Biochemist: The target is a glyoxalase family protein from Cereibacter, possibly a single domain of it, and the binder is an antibody Fv.

The target sequence: MIDQCSLHVTDLERSRCFYDAALGRLGIPTGRAARSGVHWVGDGVEAFSINEIRSGRNARQVREAHLAFVARSRPAVDAFHAAALRAGGRNDREPGLRPEYHPNYYAALVLDPDGHRIEAVCHTPD

The starting heavy-chain and light-chain sequences: VH: EVQLQESGPGLVKPGGSLSLSCAASGFTFRNAFMSWVRQTPERGLEWVAYIFYDNGDTYAPSTVKGRFTVSRDNAKNTLYLQMNSLTSEDTAVYYCAARRRHQSVLFAYWGQGTLVTVSS VL: DIQMTQSPASLSASVGDRVTITCRASENIRKNVAWYQQKPGKSPKLLVYNAKTLHEGVPSRFSGSGSGTDFSLTISSLQPEDFATYYCQHYYKMPWTFGSGTKLEIK

Where is the site?

Structural biologist: It covers the target's helix from Pro75 to Arg86, nearby Arg25, and the strand and loop from Arg90 to Glu94. Numbering runs sequentially along each chain, with no antibody scheme. All structures and binding effects here are computed, not measured.

Biochemist: Step one changes heavy-chain Tyr50 to Met and Phe52 to Val, and light-chain Tyr92 to Lys. What happens?

Structural biologist: It is predicted to bind far worse, and no reliable complex emerges. In the parent sequence, our best so far, Phe52 rests on target Ala82, while Tyr92 lies against target Arg90 and shares a backbone hydrogen bond with Asn91. Losing those rings may matter, but the substitutions cannot be separated.

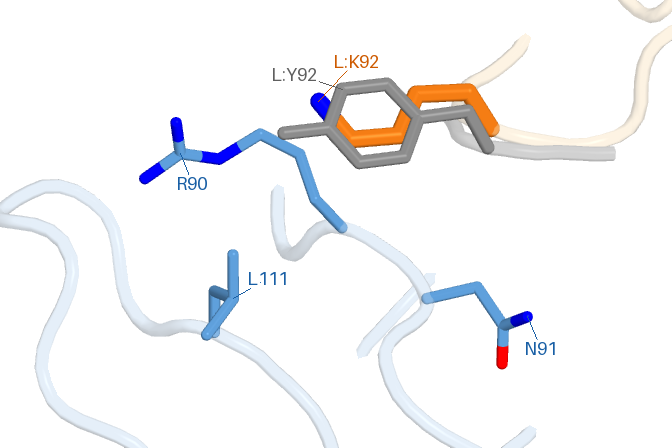
Light-chain Tyr92 to Lys, laid onto the parent pose near Arg90, Asn91 and Leu111, with the old side chain gray, the new orange and target residues blue. The close-ups each come from a single predicted structure, whose polar contacts are dashed; the text goes by what most predictions agree on, which may be fewer bonds.

Biochemist: And heavy-chain Gly56 to Asp?

Structural biologist: Computed binding is about the same, so Gly56 stays. Both residues only graze target Arg86, and the added acid finds no steady partner.

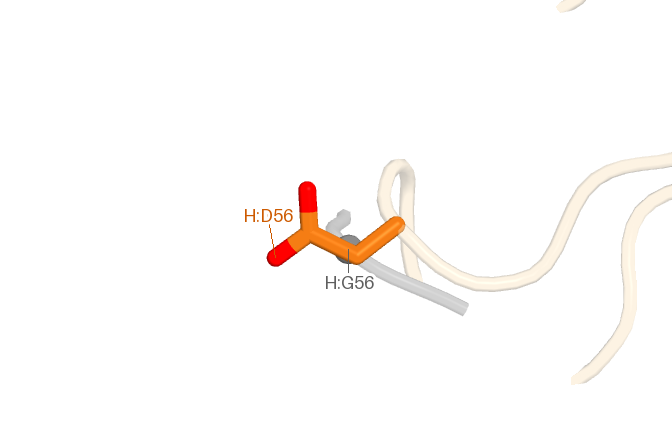
Heavy-chain Gly56 to Asp, with no target residue close enough to draw.

Biochemist: What about heavy-chain Asp57 to Leu, Thr58 to Asn, Arg101 to Gly and His102 to Tyr?

Structural biologist: That comes out ahead in the prediction, and all four enter the parent sequence. In CDR-H2, Leu57 trades a salt bridge with target Arg25 for packing on Arg25, Ala82 and Ala83, and the Asn58 backbone hydrogen-bonds to target Arg86. In CDR-H3, Arg101's contact with target Asp78 and salt bridge with Asp126 disappear, while Tyr102 settles against Asp78. Covering the alanines with a nonpolar side chain plausibly helps, though the credit is shared.

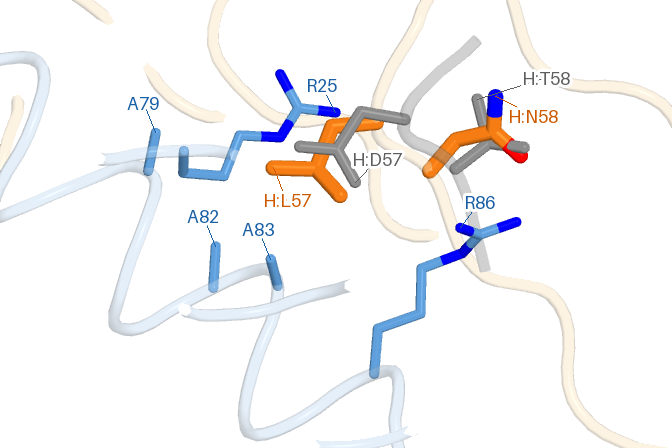
Heavy-chain Asp57 to Leu and Thr58 to Asn beside target Arg25, Ala82, Ala83 and Arg86.

Biochemist: How does heavy-chain Asn31 to Lys fare?

Structural biologist: Computed binding goes down sharply, and the pose becomes uncertain. Asn31, in CDR-H1, has no lasting target contact, so the contacts do not explain this.

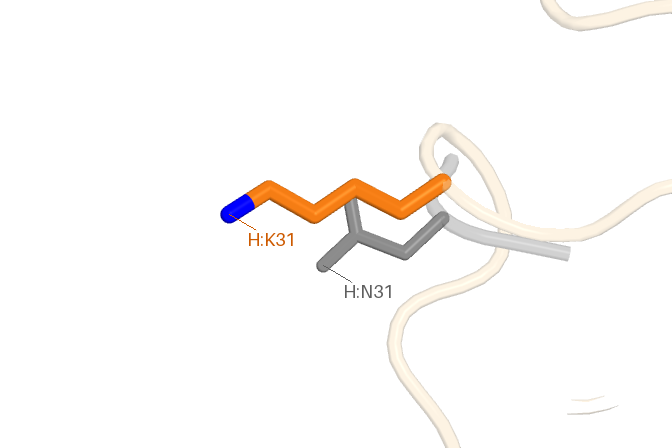
Heavy-chain Asn31 to Lys, laid onto the parent pose, with no target residue within drawing distance.

Biochemist: Now light-chain Arg30 to Asn, Tyr91 to Ala, Tyr92 to Glu and Lys93 to Glu?

Structural biologist: The variant scores far below the parent sequence and cannot be placed confidently. Arg30 normally pairs with target Asp92, Tyr91 rests on target Glu94, and Tyr92 and Lys93 lie against target Arg90. Removing rings and adding negative charge near target acids could both contribute.

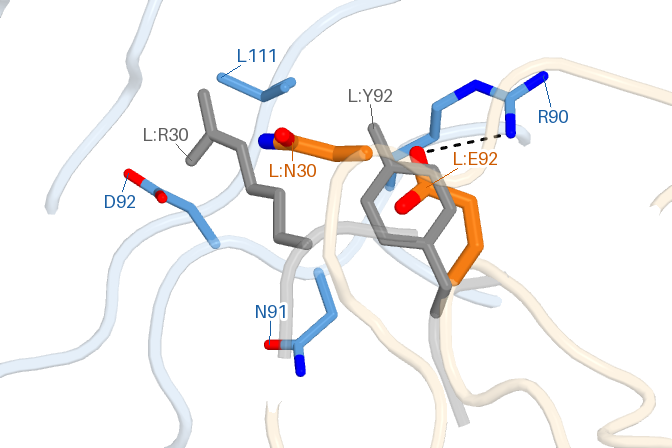
Light-chain Tyr92 to Glu and Arg30 to Asn near target Arg90, Asn91, Asp92 and Leu111.

Biochemist: Suppose heavy-chain Leu57 goes to Asp and Tyr102 to Ser, with light-chain Lys93 to Arg and Met94 to Tyr?

Structural biologist: It is predicted to bind worse. Asp57 forms salt bridges with target Arg25 and Arg86 but leaves the alanines, and Ser102 touches target Tyr106 instead of Asp78. Arg93 stays against target Arg90, and Tyr94 adds Arg86 to methionine's contact with Leu85. Exposed salt bridges compete with water and may not repay the lost packing.

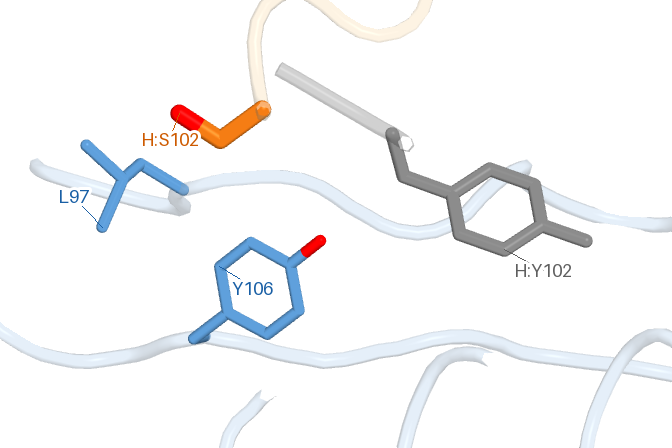
Heavy-chain Tyr102 to Ser near target Leu97 and Tyr106, with the parent laid onto the new pose.

Biochemist: And heavy-chain Phe52 to Leu, Gly56 to Lys and Leu57 to Tyr?

Structural biologist: That falls far behind in the prediction, without a dependable pose. In the parent, Phe52 and Leu57 meet over target Ala82, and the Gly56 backbone hydrogen-bonds to target Arg25. Reshaping this patch while putting a positive charge near Arg25 may spoil the fit.

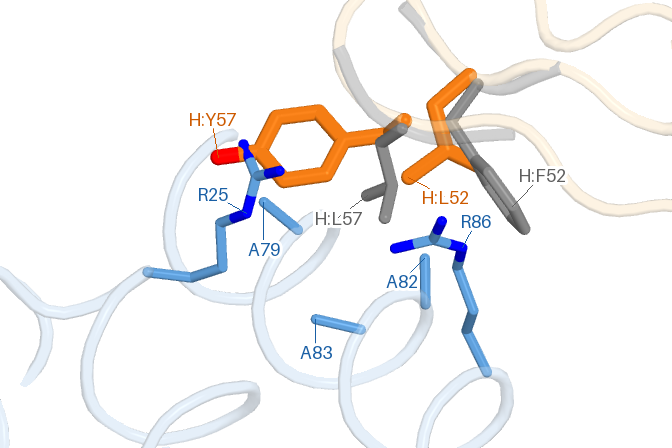
Heavy-chain Leu57 to Tyr and Phe52 to Leu, laid onto the parent pose near target Arg25, Ala79, Ala82 and Arg86.

Biochemist: What follows from heavy-chain Tyr59 to Thr and Arg99 to Lys, plus light-chain Lys93 to Tyr?

Structural biologist: Computed binding drops steeply, and the placement is unreliable. The parent's Tyr59 only brushes target Arg86, Lys93 lies on target Arg90, and Arg99 forms a salt bridge with target Glu94. Lysine keeps that charge but lacks arginine's reach and forked hydrogen bonding, which is one possible cause.

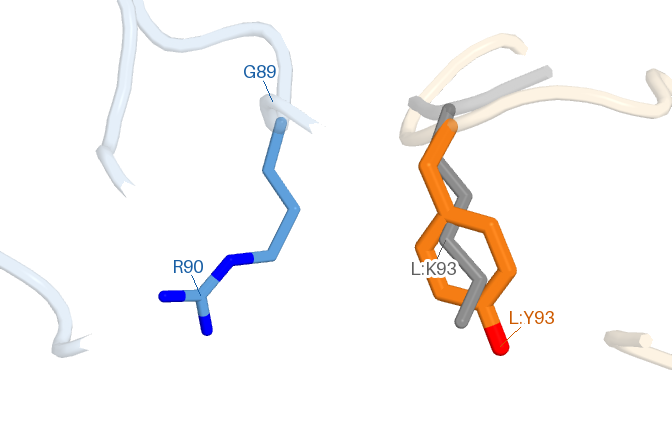
Light-chain Lys93 to Tyr beside target Gly89 and Arg90.

Biochemist: Then light-chain Val33 to Leu, Tyr91 to Arg and Lys93 to Ser?

Structural biologist: This is superior by the score and becomes the parent sequence. Position 33 has no steady contact either way. In CDR-L3, Arg91 gives up tyrosine's packing on target Glu94 and just grazes target Asn91, Ser93 skims target Gly89 and Arg90, and light-chain Met94 gains packing on target Arg86. Moving positive charge from beside Arg90 toward Glu94 may help, but the contacts explain little.

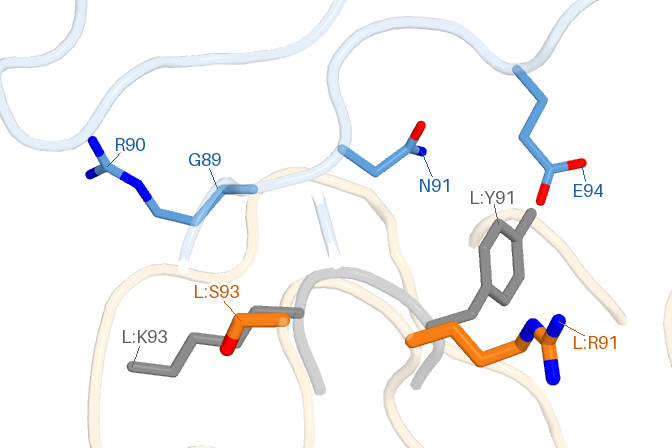
Light-chain Tyr91 to Arg and Lys93 to Ser near target Gly89, Arg90, Asn91 and Glu94.

Biochemist: How about heavy-chain Phe52 to Arg and Tyr53 to Gln, with light-chain Tyr92 to Arg?

Structural biologist: It is predicted to bind much worse, with no trustworthy pose. In the parent, Phe52 now covers target Asp78, Ala79 and Ala82, Tyr53 packs on and hydrogen-bonds to Asp78, and Tyr92 lies on target Arg90 and Leu111. Flexible polar side chains are probably poor replacements for these flat rings.

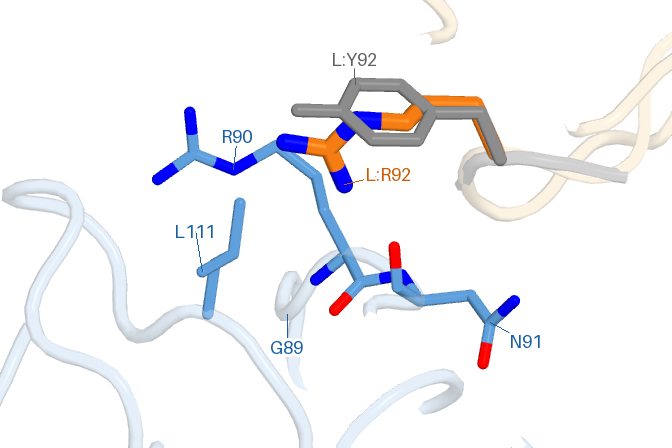
Light-chain Tyr92 to Arg, laid onto the parent pose near target Arg90, Asn91 and Leu111.

Biochemist: And heavy-chain Phe33 to Ala?

Structural biologist: Computed binding goes up, and Ala33 joins the parent sequence. Phe33 touches target Asp78 in the starting design but has no steady contact by this stage, and neither does alanine. Heavy-chain Tyr59 gains packing on target Arg86, so removing the ring may let neighbouring residues settle.

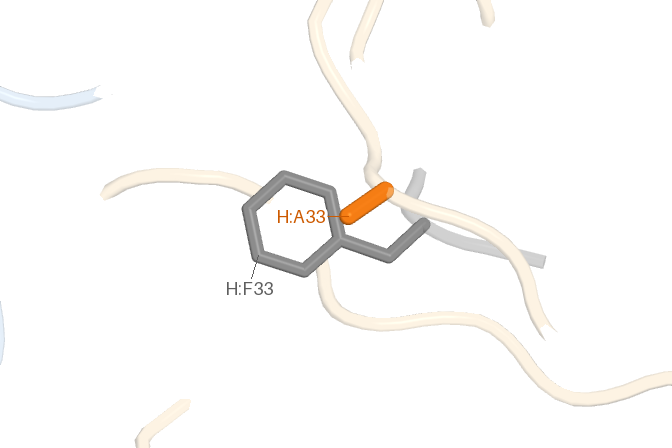
Heavy-chain Phe33 to Ala, with no target residue near enough to show.

Biochemist: What of heavy-chain Phe52 to Leu, with light-chain Leu33 to Val and Arg91 to Tyr?

Structural biologist: It scores below the parent sequence. Leu52 keeps target Ala79 but loses Asp78 and Ala82, and position 33 remains out of contact. In the current parent, Arg91 forms a salt bridge with target Glu94, whereas tyrosine merely packs there. Heavy-chain Arg99 loses its bridge to Glu94 too, so either region could be responsible.

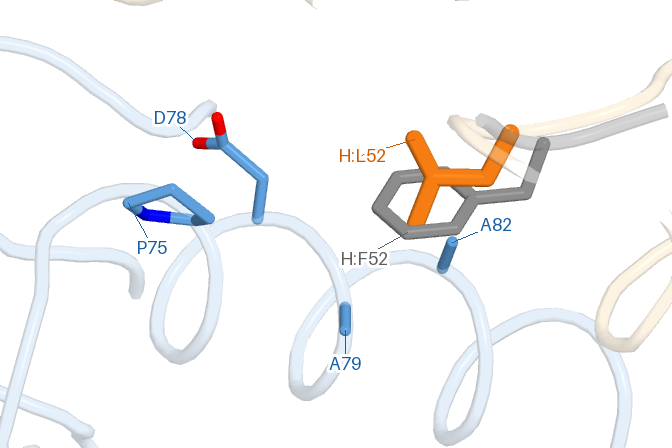
Heavy-chain Phe52 to Leu beside target Pro75, Asp78, Ala79 and Ala82.

Biochemist: Does heavy-chain Asp54 to Trp change anything?

Structural biologist: It comes out behind in the prediction. Asp54 has no steady contact, and tryptophan reaches target Ala79, but heavy-chain Leu57 loses its packing on target Arg25. The bulky ring may disturb CDR-H2 more than its new contact is worth.

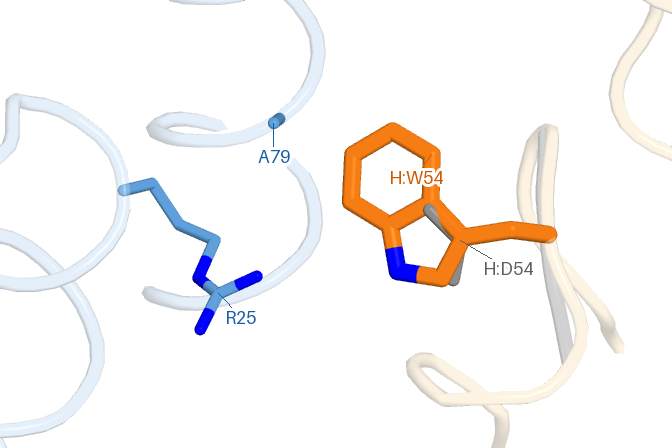
Heavy-chain Asp54 to Trp near target Arg25 and Ala79.

Biochemist: Next, heavy-chain Leu57 to Lys, Tyr59 to Arg and Arg99 to Gly, with light-chain Arg30 to Gly?

Structural biologist: That is far inferior by the score, and the pose shifts. Lys57 loses leucine's packing on target Arg25, Ala82, Ala83 and Arg86, while Arg59 only skims Arg86 and Ala87. The glycines remove salt bridges to target Glu94 and Asp92, and packing on Leu111. A new hydrogen bond from light-chain Asn32 to the target Asn91 backbone apparently cannot compensate.

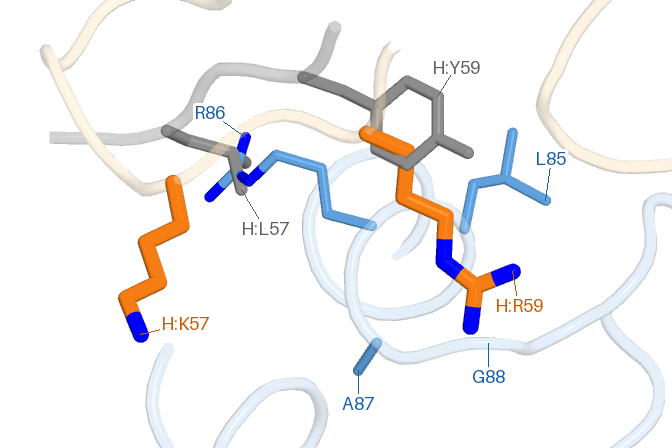
Heavy-chain Leu57 to Lys and Tyr59 to Arg near target Leu85, Arg86 and Ala87, with the parent laid onto the new pose.

Biochemist: And heavy-chain Tyr50 to Ser and Phe52 to Tyr, with light-chain Arg30 to Lys and Arg91 to Ile?

Structural biologist: Computed binding goes down a long way. Ser50 loses a faint touch on target Ala82, and Tyr52 keeps Asp78 and Ala82 but not Ala79. Lys30 does not preserve the bridge to target Asp92. Ile91 packs on target Glu94 and its backbone hydrogen-bonds to target Asn91, but Glu94 loses its bridges to both chains. Heavy-chain Leu57 also slips off target Ala83 and Arg86 toward Ala79. The lost charge pairs are plausible causes.

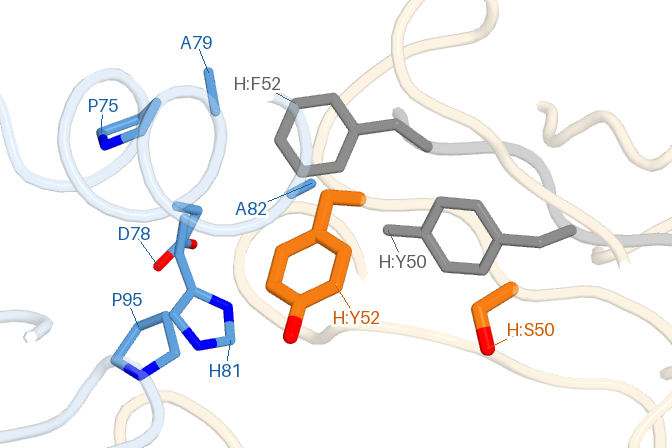
Heavy-chain Phe52 to Tyr and Tyr50 to Ser near target Asp78, Ala79, His81 and Ala82.

Biochemist: What about heavy-chain Phe52 to Leu, Tyr53 to Leu and Leu57 to Asp, plus light-chain Arg91 to Tyr?

Structural biologist: The design scores far below the parent sequence. Leu52 and Leu53 both leave target Asp78, with Leu53 touching Pro75 instead. Asp57 exchanges broad packing for a salt bridge with target Arg25. With Tyr91, target Glu94 again loses its bridges, so both sides of the interface seem weakened in the prediction.

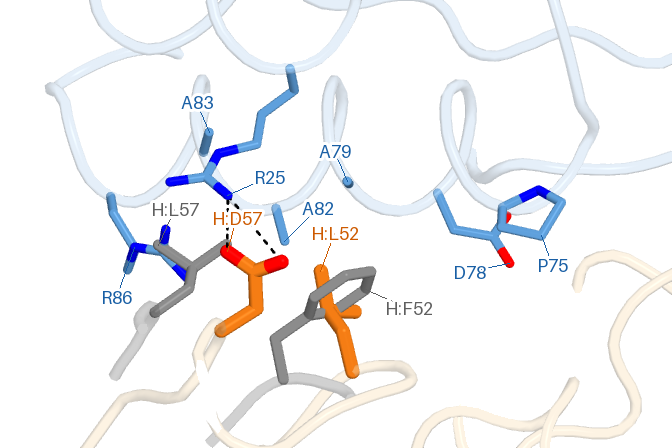
Heavy-chain Leu57 to Asp and Phe52 to Leu near target Arg25, Asp78, Ala79, Ala82 and Arg86.

Biochemist: And heavy-chain Phe52 to Leu alone?

Structural biologist: It is predicted to bind worse. Leucine keeps target Asp78 and Ala79 but loses Ala82, although heavy-chain Tyr53 gains target Pro75 and heavy-chain Leu106 gains target Glu94. The broader ring probably spans the helix better. This substitution could thus explain step twelve's decline without any light-chain effect.

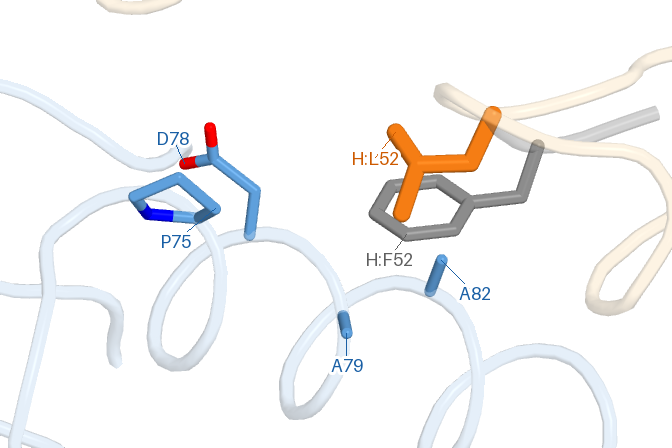
Heavy-chain Phe52 to Leu against target Pro75, Asp78, Ala79 and Ala82.

Biochemist: Which design is best overall?

Structural biologist: The one from step eleven, predicted to bind far better than the start, with a confidently modelled interface. It carries heavy-chain Ala33, Leu57, Asn58, Gly101 and Tyr102, and light-chain Leu33, Arg91 and Ser93.

Its sequences: VH: EVQLQESGPGLVKPGGSLSLSCAASGFTFRNAAMSWVRQTPERGLEWVAYIFYDNGLNYAPSTVKGRFTVSRDNAKNTLYLQMNSLTSEDTAVYYCAARRGYQSVLFAYWGQGTLVTVSS VL: DIQMTQSPASLSASVGDRVTITCRASENIRKNLAWYQQKPGKSPKLLVYNAKTLHEGVPSRFSGSGSGTDFSLTISSLQPEDFATYYCQHRYSMPWTFGSGTKLEIK

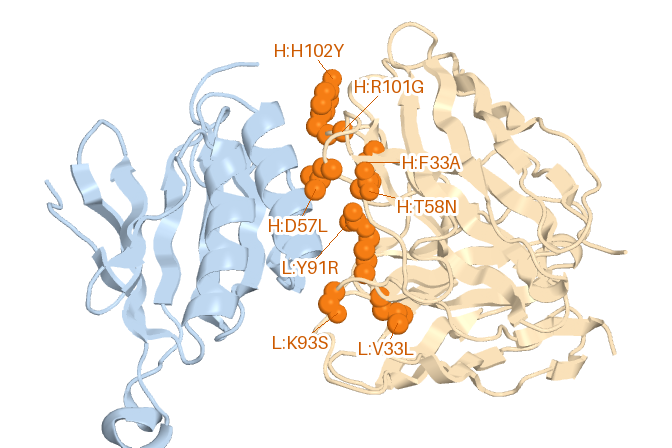
The final complex, with the target pale blue, the binder pale orange and side chains that differ from the start as orange spheres.

Biochemist: So what does this target want from a binder?

Structural biologist: The predictions favor nonpolar cover on its alanine-rich helix: heavy-chain Phe52 over Asp78, Ala79 and Ala82, and heavy-chain Leu57 across Arg25, Ala82, Ala83 and Arg86. Heavy-chain Tyr53 hydrogen-bonds to Asp78, while the heavy-chain Asn58 backbone, heavy-chain Tyr59 and light-chain Met94 gather around Arg86.

Along the target's strand and loop, they favor arginines facing the acids: light-chain Arg30 at Asp92, and light-chain Arg91 with heavy-chain Arg99 at Glu94. Light-chain Tyr92 supplies a ring against the target's Arg90 and Leu111 and, with light-chain Asn32, hydrogen-bonds to its Asn91.

In the heavy chain, single substitutions support alanine over phenylalanine at 33 and argue against leucine at 52, tryptophan at 54 and lysine at 31. Less certainly, because the evidence comes from grouped substitutions, the predictions disfavor charge at heavy-chain 57, loss of the contacting aromatic rings, and replacement of the bridging arginines, even by lysine.